Client: The site I'm looking at features a strand histidine, whose ring can both stack and hydrogen-bond. It belongs to a SPRY domain containing protein from Bacillota, and the binder is a nanobody.

Target: MRILNQDNNIAVRNVLLMLTMEEAAELKDDLERLLSKKALNDHSHINDLEYEHELTISLYDENNIEEFDERIKKLIIQDE

Starting nanobody: QVQLVESGGGSVQAGGSLRLSCAASGNTFYILILGWFRQAPGKEREGVAALLKLLNFPYYADSVKGRFTVSLDNAKNTVYLQMNSLKPEDTALYYCAANTRGQGGRAYLPEIYDYWGQGTQVTVSA

Predicted structure:
Amino acid sequence: MRILNQDNNIAVRNVLLMLTMEEAAELKDDLERLLSKKALNDHSHINDLEYEHELTISLYDENNIEEFDERIKKLIIQDE
Amino acid sequence: QVQLVESGGGSVQAGGSLRLSCAASGNTFYILILGWFRQAPGKEREGVAALLKLLNFPYYADSVKGRFTVSLDNAKNTVYLQMNSLKPEDTALYYCAANTRGQGGRAYLPEIYDYWGQGTQVTVSA
């Protein structure tokens, strides 16, 4: 697992997500779609109603990261 | 704090190709989404393509899918739009845009983009 704060581009070790029931249901459905697909860089976005907060969930294979941006490669390799 | 400058527009016959460039400068470290939009005379601005920068993941409008390709050269901070098999209906003023606040699921909407270039004209003759 790797966590990036997209506001400041800094790696995070710990996060607390507070989801409504509707947001949790959306995340569940998106995870099911991601697990049924096999494309690298496959992802989903979870937003609140006002689009003020966003969670992006992406799949990665630690042995096949060359297609990602250099920032994401650093995050995966170094956890930084 | 981000400046965007488009180039590469011009006139071409139908079936031809053009490559648009968008050079980004300033505080580019925080860019999350790079978008291409177009506006034909008398029409609203519409999303053409976008790139989720961190994932290197492209989105395309159905009308251009398979013909247009978005890409990024990080060393030059330049996003490209390769336009192949051009049609007269692709004639428009093309804009580059940048988003620093997220909402990648809405990358086709012009309202999520914080910074805009001045546009470059593409004209496709029959």

Consultant: That is target H43, which the nanobody's CDR2 covers. Numbering runs sequentially along each chain, without an antibody scheme. Every structure and outcome here is a computer prediction, with nothing measured.

Client: Take F29T with L55H. In CDR1, F29 rests on target N9; in CDR2, L55 touches target H43, S58 and F68, and its backbone bonds to N41.

Consultant: That is a predicted loss, with no reliable pose. A polar ring may suit the surface around F68 less than leucine does, but either edit could be responsible.

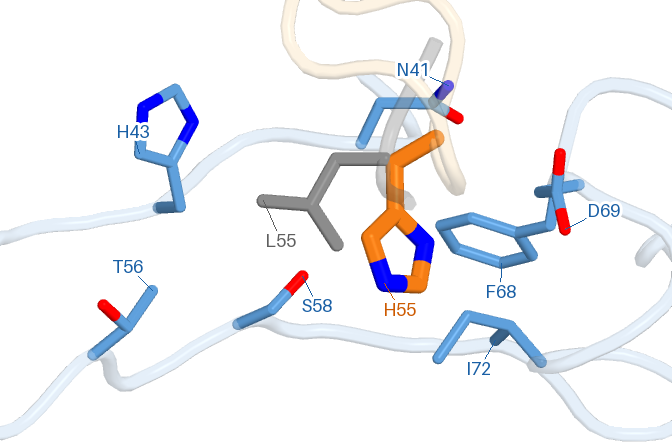
L55H overlaid on the earlier pose near target H43, S58 and F68, with the old side chain gray, the new orange and target residues blue. In every panel, a dashed line is a polar contact in that particular model; the description keeps to bonds found in a majority of the models.

Client: What about L54H and Q103L? L54 lies against target D69, R71 and I72, pairing backbones with D69. In CDR3, Q103 touches target Y51 and hydrogen-bonds to its backbone.

Consultant: Computed binding is about level. H54 adds hydrogen bonds to target N9 and D69, while L103 loses the Y51 bond, so the effects may cancel.

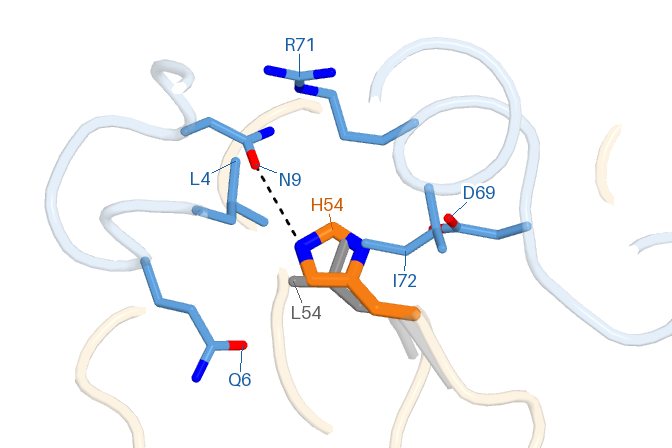
L54H beside target N9, D69, R71 and I72.

Client: And F29S with L52E? F29 contacts target N9, and L52 leans on target H43.

Consultant: A predicted gain, making this the parent sequence. E52 hydrogen-bonds to target H43 and H45, and a carboxylate plausibly suits histidines better than leucine does. That seems to outweigh S29 only grazing N9 and binder L55 losing its N41 bond.

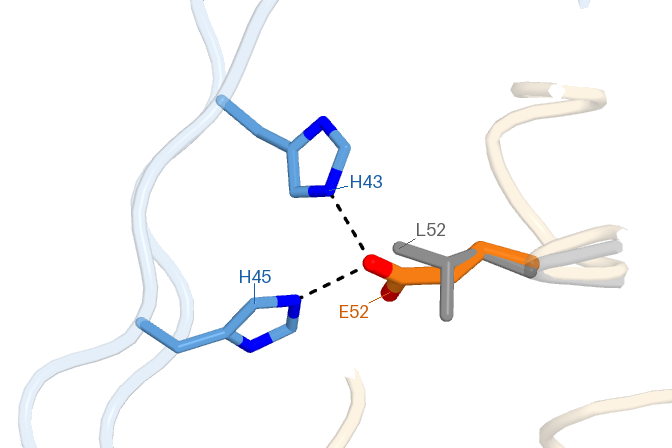
L52E with target H43 and H45.

Client: Try L54F, F57G and G102T. L54 sits among target Q6, D69, R71 and I72, F57 covers N41 and H43, and G102 skims target E54.

Consultant: It ranks far worse, and no trustworthy pose emerges. Stripping the ring off H43 is one possible cause among these edits.

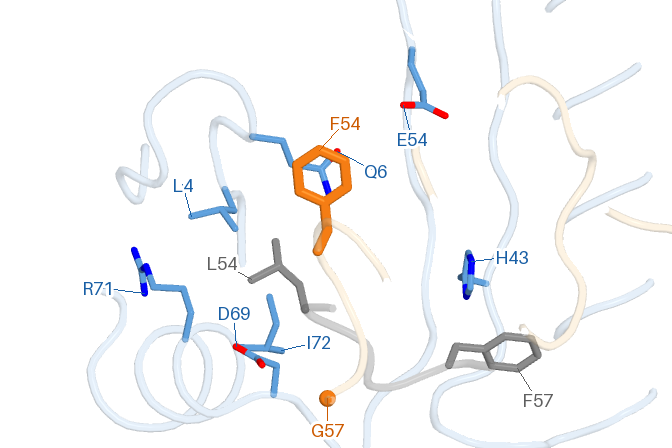
L54F and F57G near target H43, D69 and I72.

Client: K53N with F57N? K53 forms a salt bridge with target D69, and F57 lies over N41 and H43.

Consultant: The modelled interaction gets much weaker, leaving the pose uncertain. Asparagine offers neither lysine's charge nor phenylalanine's broad face, and both may matter.

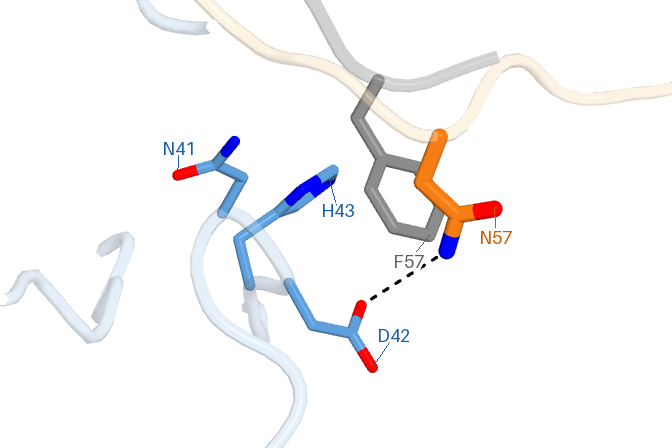
F57N near target N41, D42 and H43.

Client: Consider L32G, L54T and R106L. L32 touches target Q6, L54 the patch around D69 and I72, and R106 target Y51.

Consultant: A large predicted loss, without a dependable pose. Shortening side chains in every CDR probably removes too much packing.

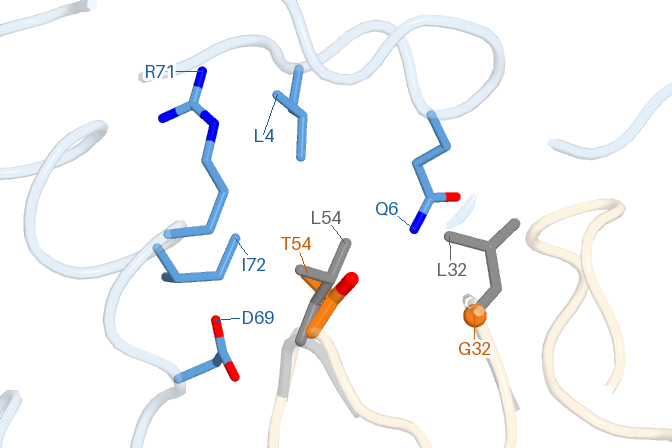
L54T and L32G overlaid on the earlier pose near target Q6, D69 and I72.

Client: How about Y30W and L32I, where the old residues meet target N8 and Q6, respectively?

Consultant: Computed binding goes down. W30 still contacts N8, but I32 hardly reaches Q6, perhaps because it branches closer to the backbone. Binder E52 also stops packing against target H45.

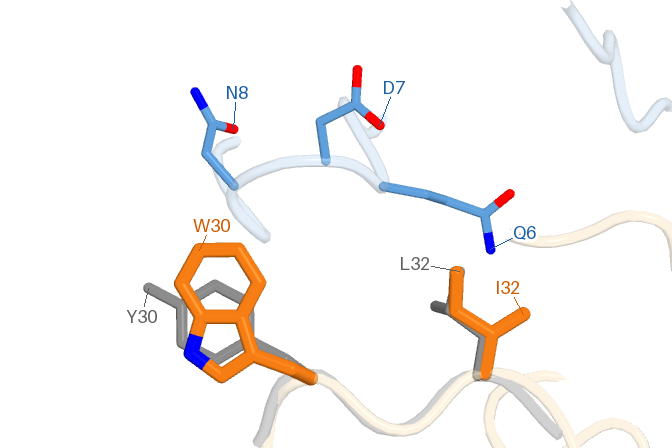
Y30W and L32I beside target Q6, D7 and N8.

Client: G104H and G105K, in CDR3? The G104 backbone bonds to target E54, while G105 just brushes H45 and E54.

Consultant: The modelled interaction gets much stronger, and this becomes the parent sequence. H104 keeps the backbone bond, adds a side-chain bond to E54 and packs against H45. K105 forms a salt bridge with target E26 and bonds to the H45 backbone. Although binder E52 loses its H45 packing, the new side chains apparently satisfy acidic groups that glycine leaves unused.

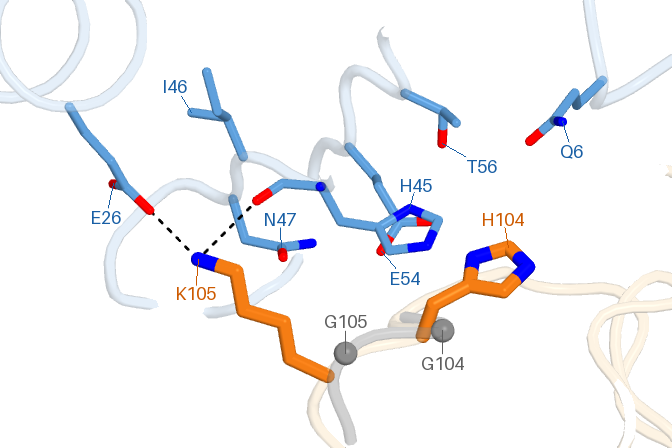
G104H and G105K with target E26, H45 and E54.

Client: Now Y30F, L32R and Y59H. Y30 touches target N8, L32 touches Q6, and Y59 hydrogen-bonds to H43.

Consultant: This ranks better and takes over as the parent sequence. R32 hydrogen-bonds to target N9 and the Q6 backbone, while F30 spans N8 and N9. Binder S29 gains a backbone bond to N9, and E52 packs on H45 again. H59 makes no lasting contact, so the benefit likely comes from CDR1 engaging this polar loop.

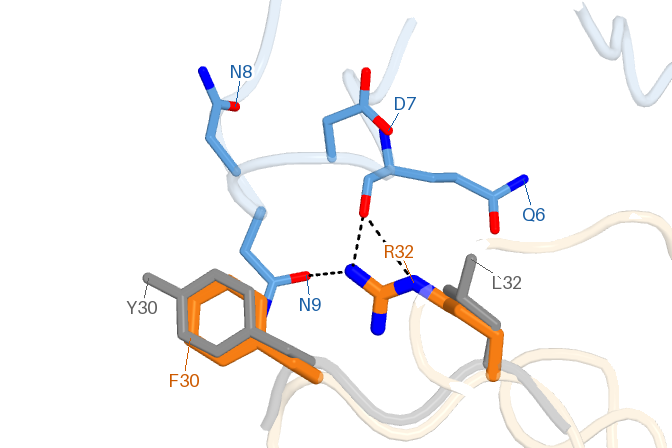
Y30F and L32R along target Q6, N8 and N9.

Client: R32K with R106G? R32 bonds to target Q6 and N9, and R106 rests on Y51.

Consultant: Computed binding drops sharply. K32 preserves arginine's contacts, and binder N56 gains a backbone bond to target N41, but G106 leaves Y51. That suggests the lost packing, or a floppier CDR3, is the cost.

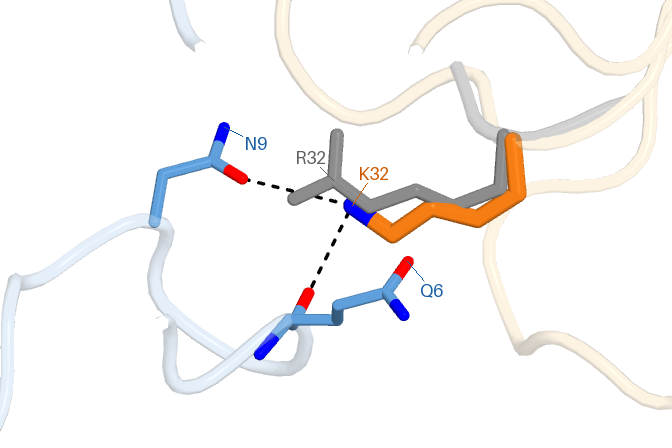
R32K with target Q6 and N9.

Client: What of L54F and Q103N? L54 contacts target Q6, D69 and I72; Q103 touches Y51 and bonds to its backbone.

Consultant: The pair is predicted to be harmless, though no improvement, so the parent sequence stays. F54 extends to target L4 and R71, while the shorter N103 loses the Y51 bond. Evidently position 54 can accommodate a ring.

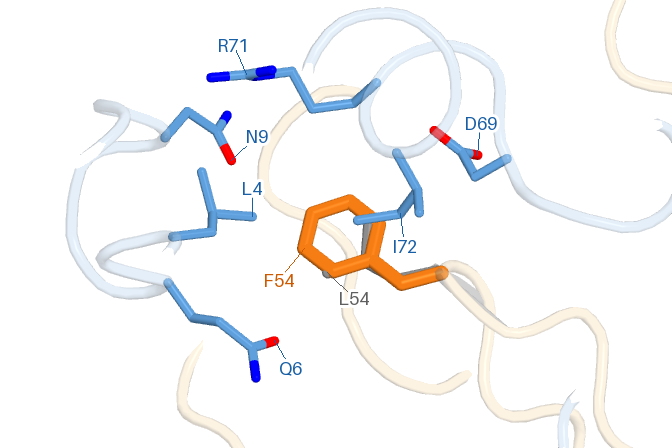
L54F among target L4, Q6, D69, R71 and I72.

Client: R32W with L54H? R32 bonds to target Q6 and N9, next to L54 on Q6, D69 and I72.

Consultant: It ranks much worse. W32 reaches target L4 and keeps the Q6 bond but drops the N9 bond. H54 bonds to D69, and binder Q103 loses its Y51 packing, though binder S29 and N74 gain contacts. Since H54 is tolerated in an earlier mutant, I suspect tryptophan, or crowding between the rings.

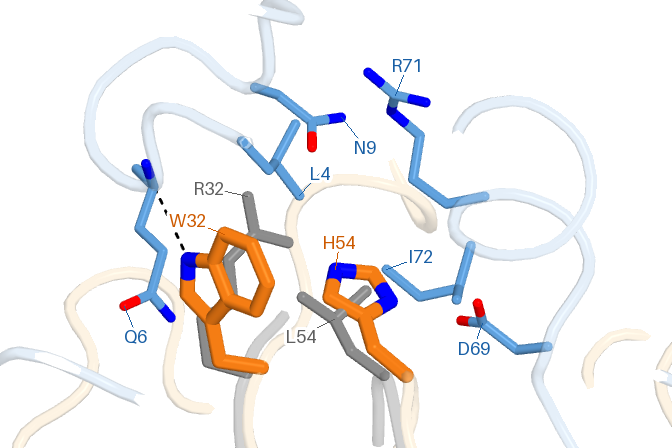
L54H and R32W near target L4, Q6, N9 and D69.

Client: Suppose R32T and K105Y. R32 holds target Q6 and N9; K105 holds E26 and H45.

Consultant: These are predicted to be very harmful. T32 scarcely meets Q6, and Y105 turns to target Y51, which binder Q103 releases. Binder L54 also leaves Q6. Giving up the salt bridge and hydrogen bonds probably explains it.

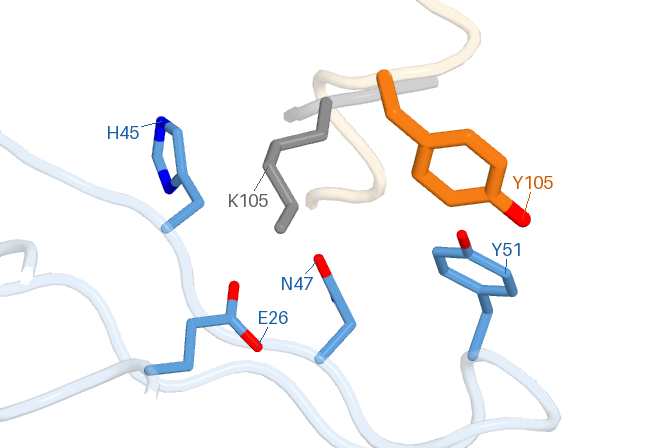
K105Y near target E26, H45 and Y51.

Client: L54T and F57K? L54 packs against target Q6, D69 and I72, and F57 against N41 and H43.

Consultant: The modelled interaction weakens. T54 keeps the backbone pairing with D69 but packs only on I72, and K57 touches only H43. Reduced nonpolar coverage is the likely reason.

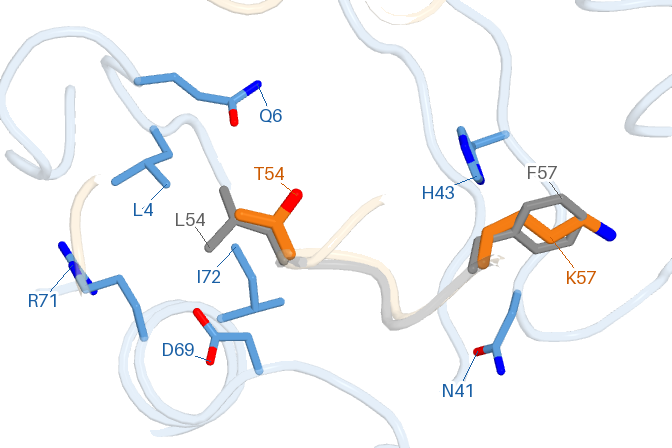
L54T and F57K near target N41, H43, D69 and I72.

Client: And F30Y with K105G? F30 spans target N8 and N9, while K105 engages E26 and H45.

Consultant: Those reversions bring a predicted loss. Y30 touches only N8, and G105 merely grazes target E54. This fits a role for the lysine's salt bridge, though its share isn't isolated.

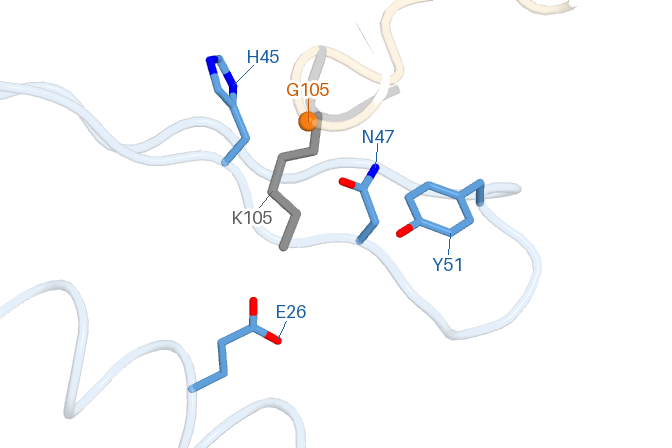
K105G near target E26, H45 and N47.

Client: R32N, E52L and L55W? R32 bonds to target Q6 and N9, E52 to H43 and H45, and L55 touches H43, S58 and F68.

Consultant: Computed binding falls steeply. W55 spreads onto target H45 and T56 and bonds to S58, but N32 and L52 lose their hydrogen bonds. Binder L54 also leaves target Q6, and N56 loses its bond to the target E67 backbone. Extra bulk seemingly can't replace those polar contacts.

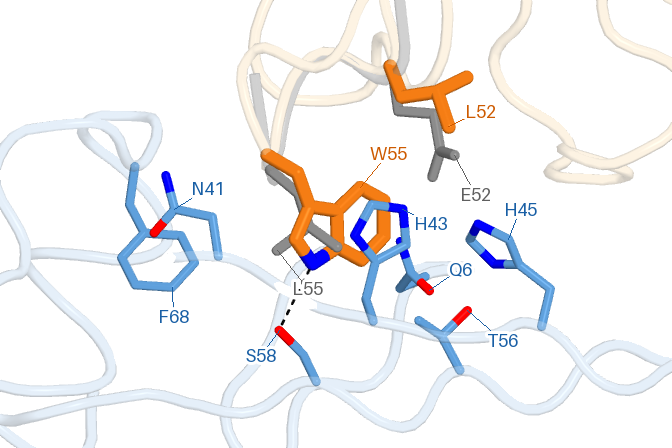
L55W and E52L near target H43, H45, S58 and F68.

Client: L55I with K105T? L55 lies on target H43, S58 and F68, and K105 reaches E26 and H45.

Consultant: This mutant ranks worse. I55 loses S58. T105 still touches H45 and bonds to target N47, but being short and neutral, it cannot bridge to E26, which may be the main cost.

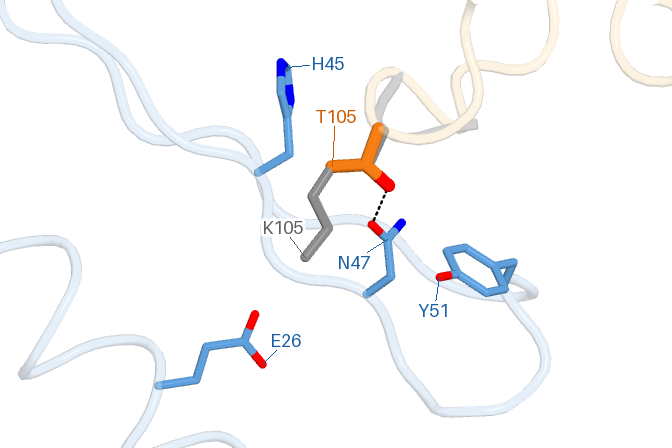
K105T near target E26, H45 and N47.

Client: Which design comes out best overall?

Consultant: The one carrying F29S, Y30F, L32R, L52E, Y59H, G104H and G105K. It ranks far better than the start, and its predicted interface is confident.

Its sequence is: QVQLVESGGGSVQAGGSLRLSCAASGNTSFIRILGWFRQAPGKEREGVAALEKLLNFPHYADSVKGRFTVSLDNAKNTVYLQMNSLKPEDTALYYCAANTRGQHKRAYLPEIYDYWGQGTQVTVSA

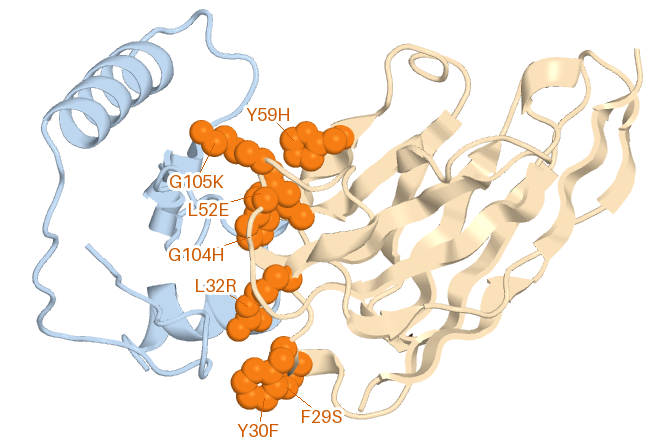
The final complex, target pale blue and binder pale orange, with changed side chains as orange spheres.

Client: So what does this target want?

Consultant: The predictions favor polar side chains that reach specific partners, supported by packing, although combined edits make individual credit tentative. In CDR3, they favor H104 for target E54, K105 for target E26 and H45, and R106 against target Y51. In CDR1, a long hydrogen-bond donor such as R32 suits target Q6 and N9, with F30 alongside.

In CDR2, they favor E52 for the target's histidines, K53 for target D69, L55 on target F68, and F57 over target N41 and H43. Binder position 54 pairs backbones with D69 and accepts leucine, histidine or phenylalanine in some combinations, while 103 also seems adaptable.

The predictions argue against short residues or tryptophan at binder position 32, threonine at 54, losing the ring at 57, removing the charge at 105, and trimming R106.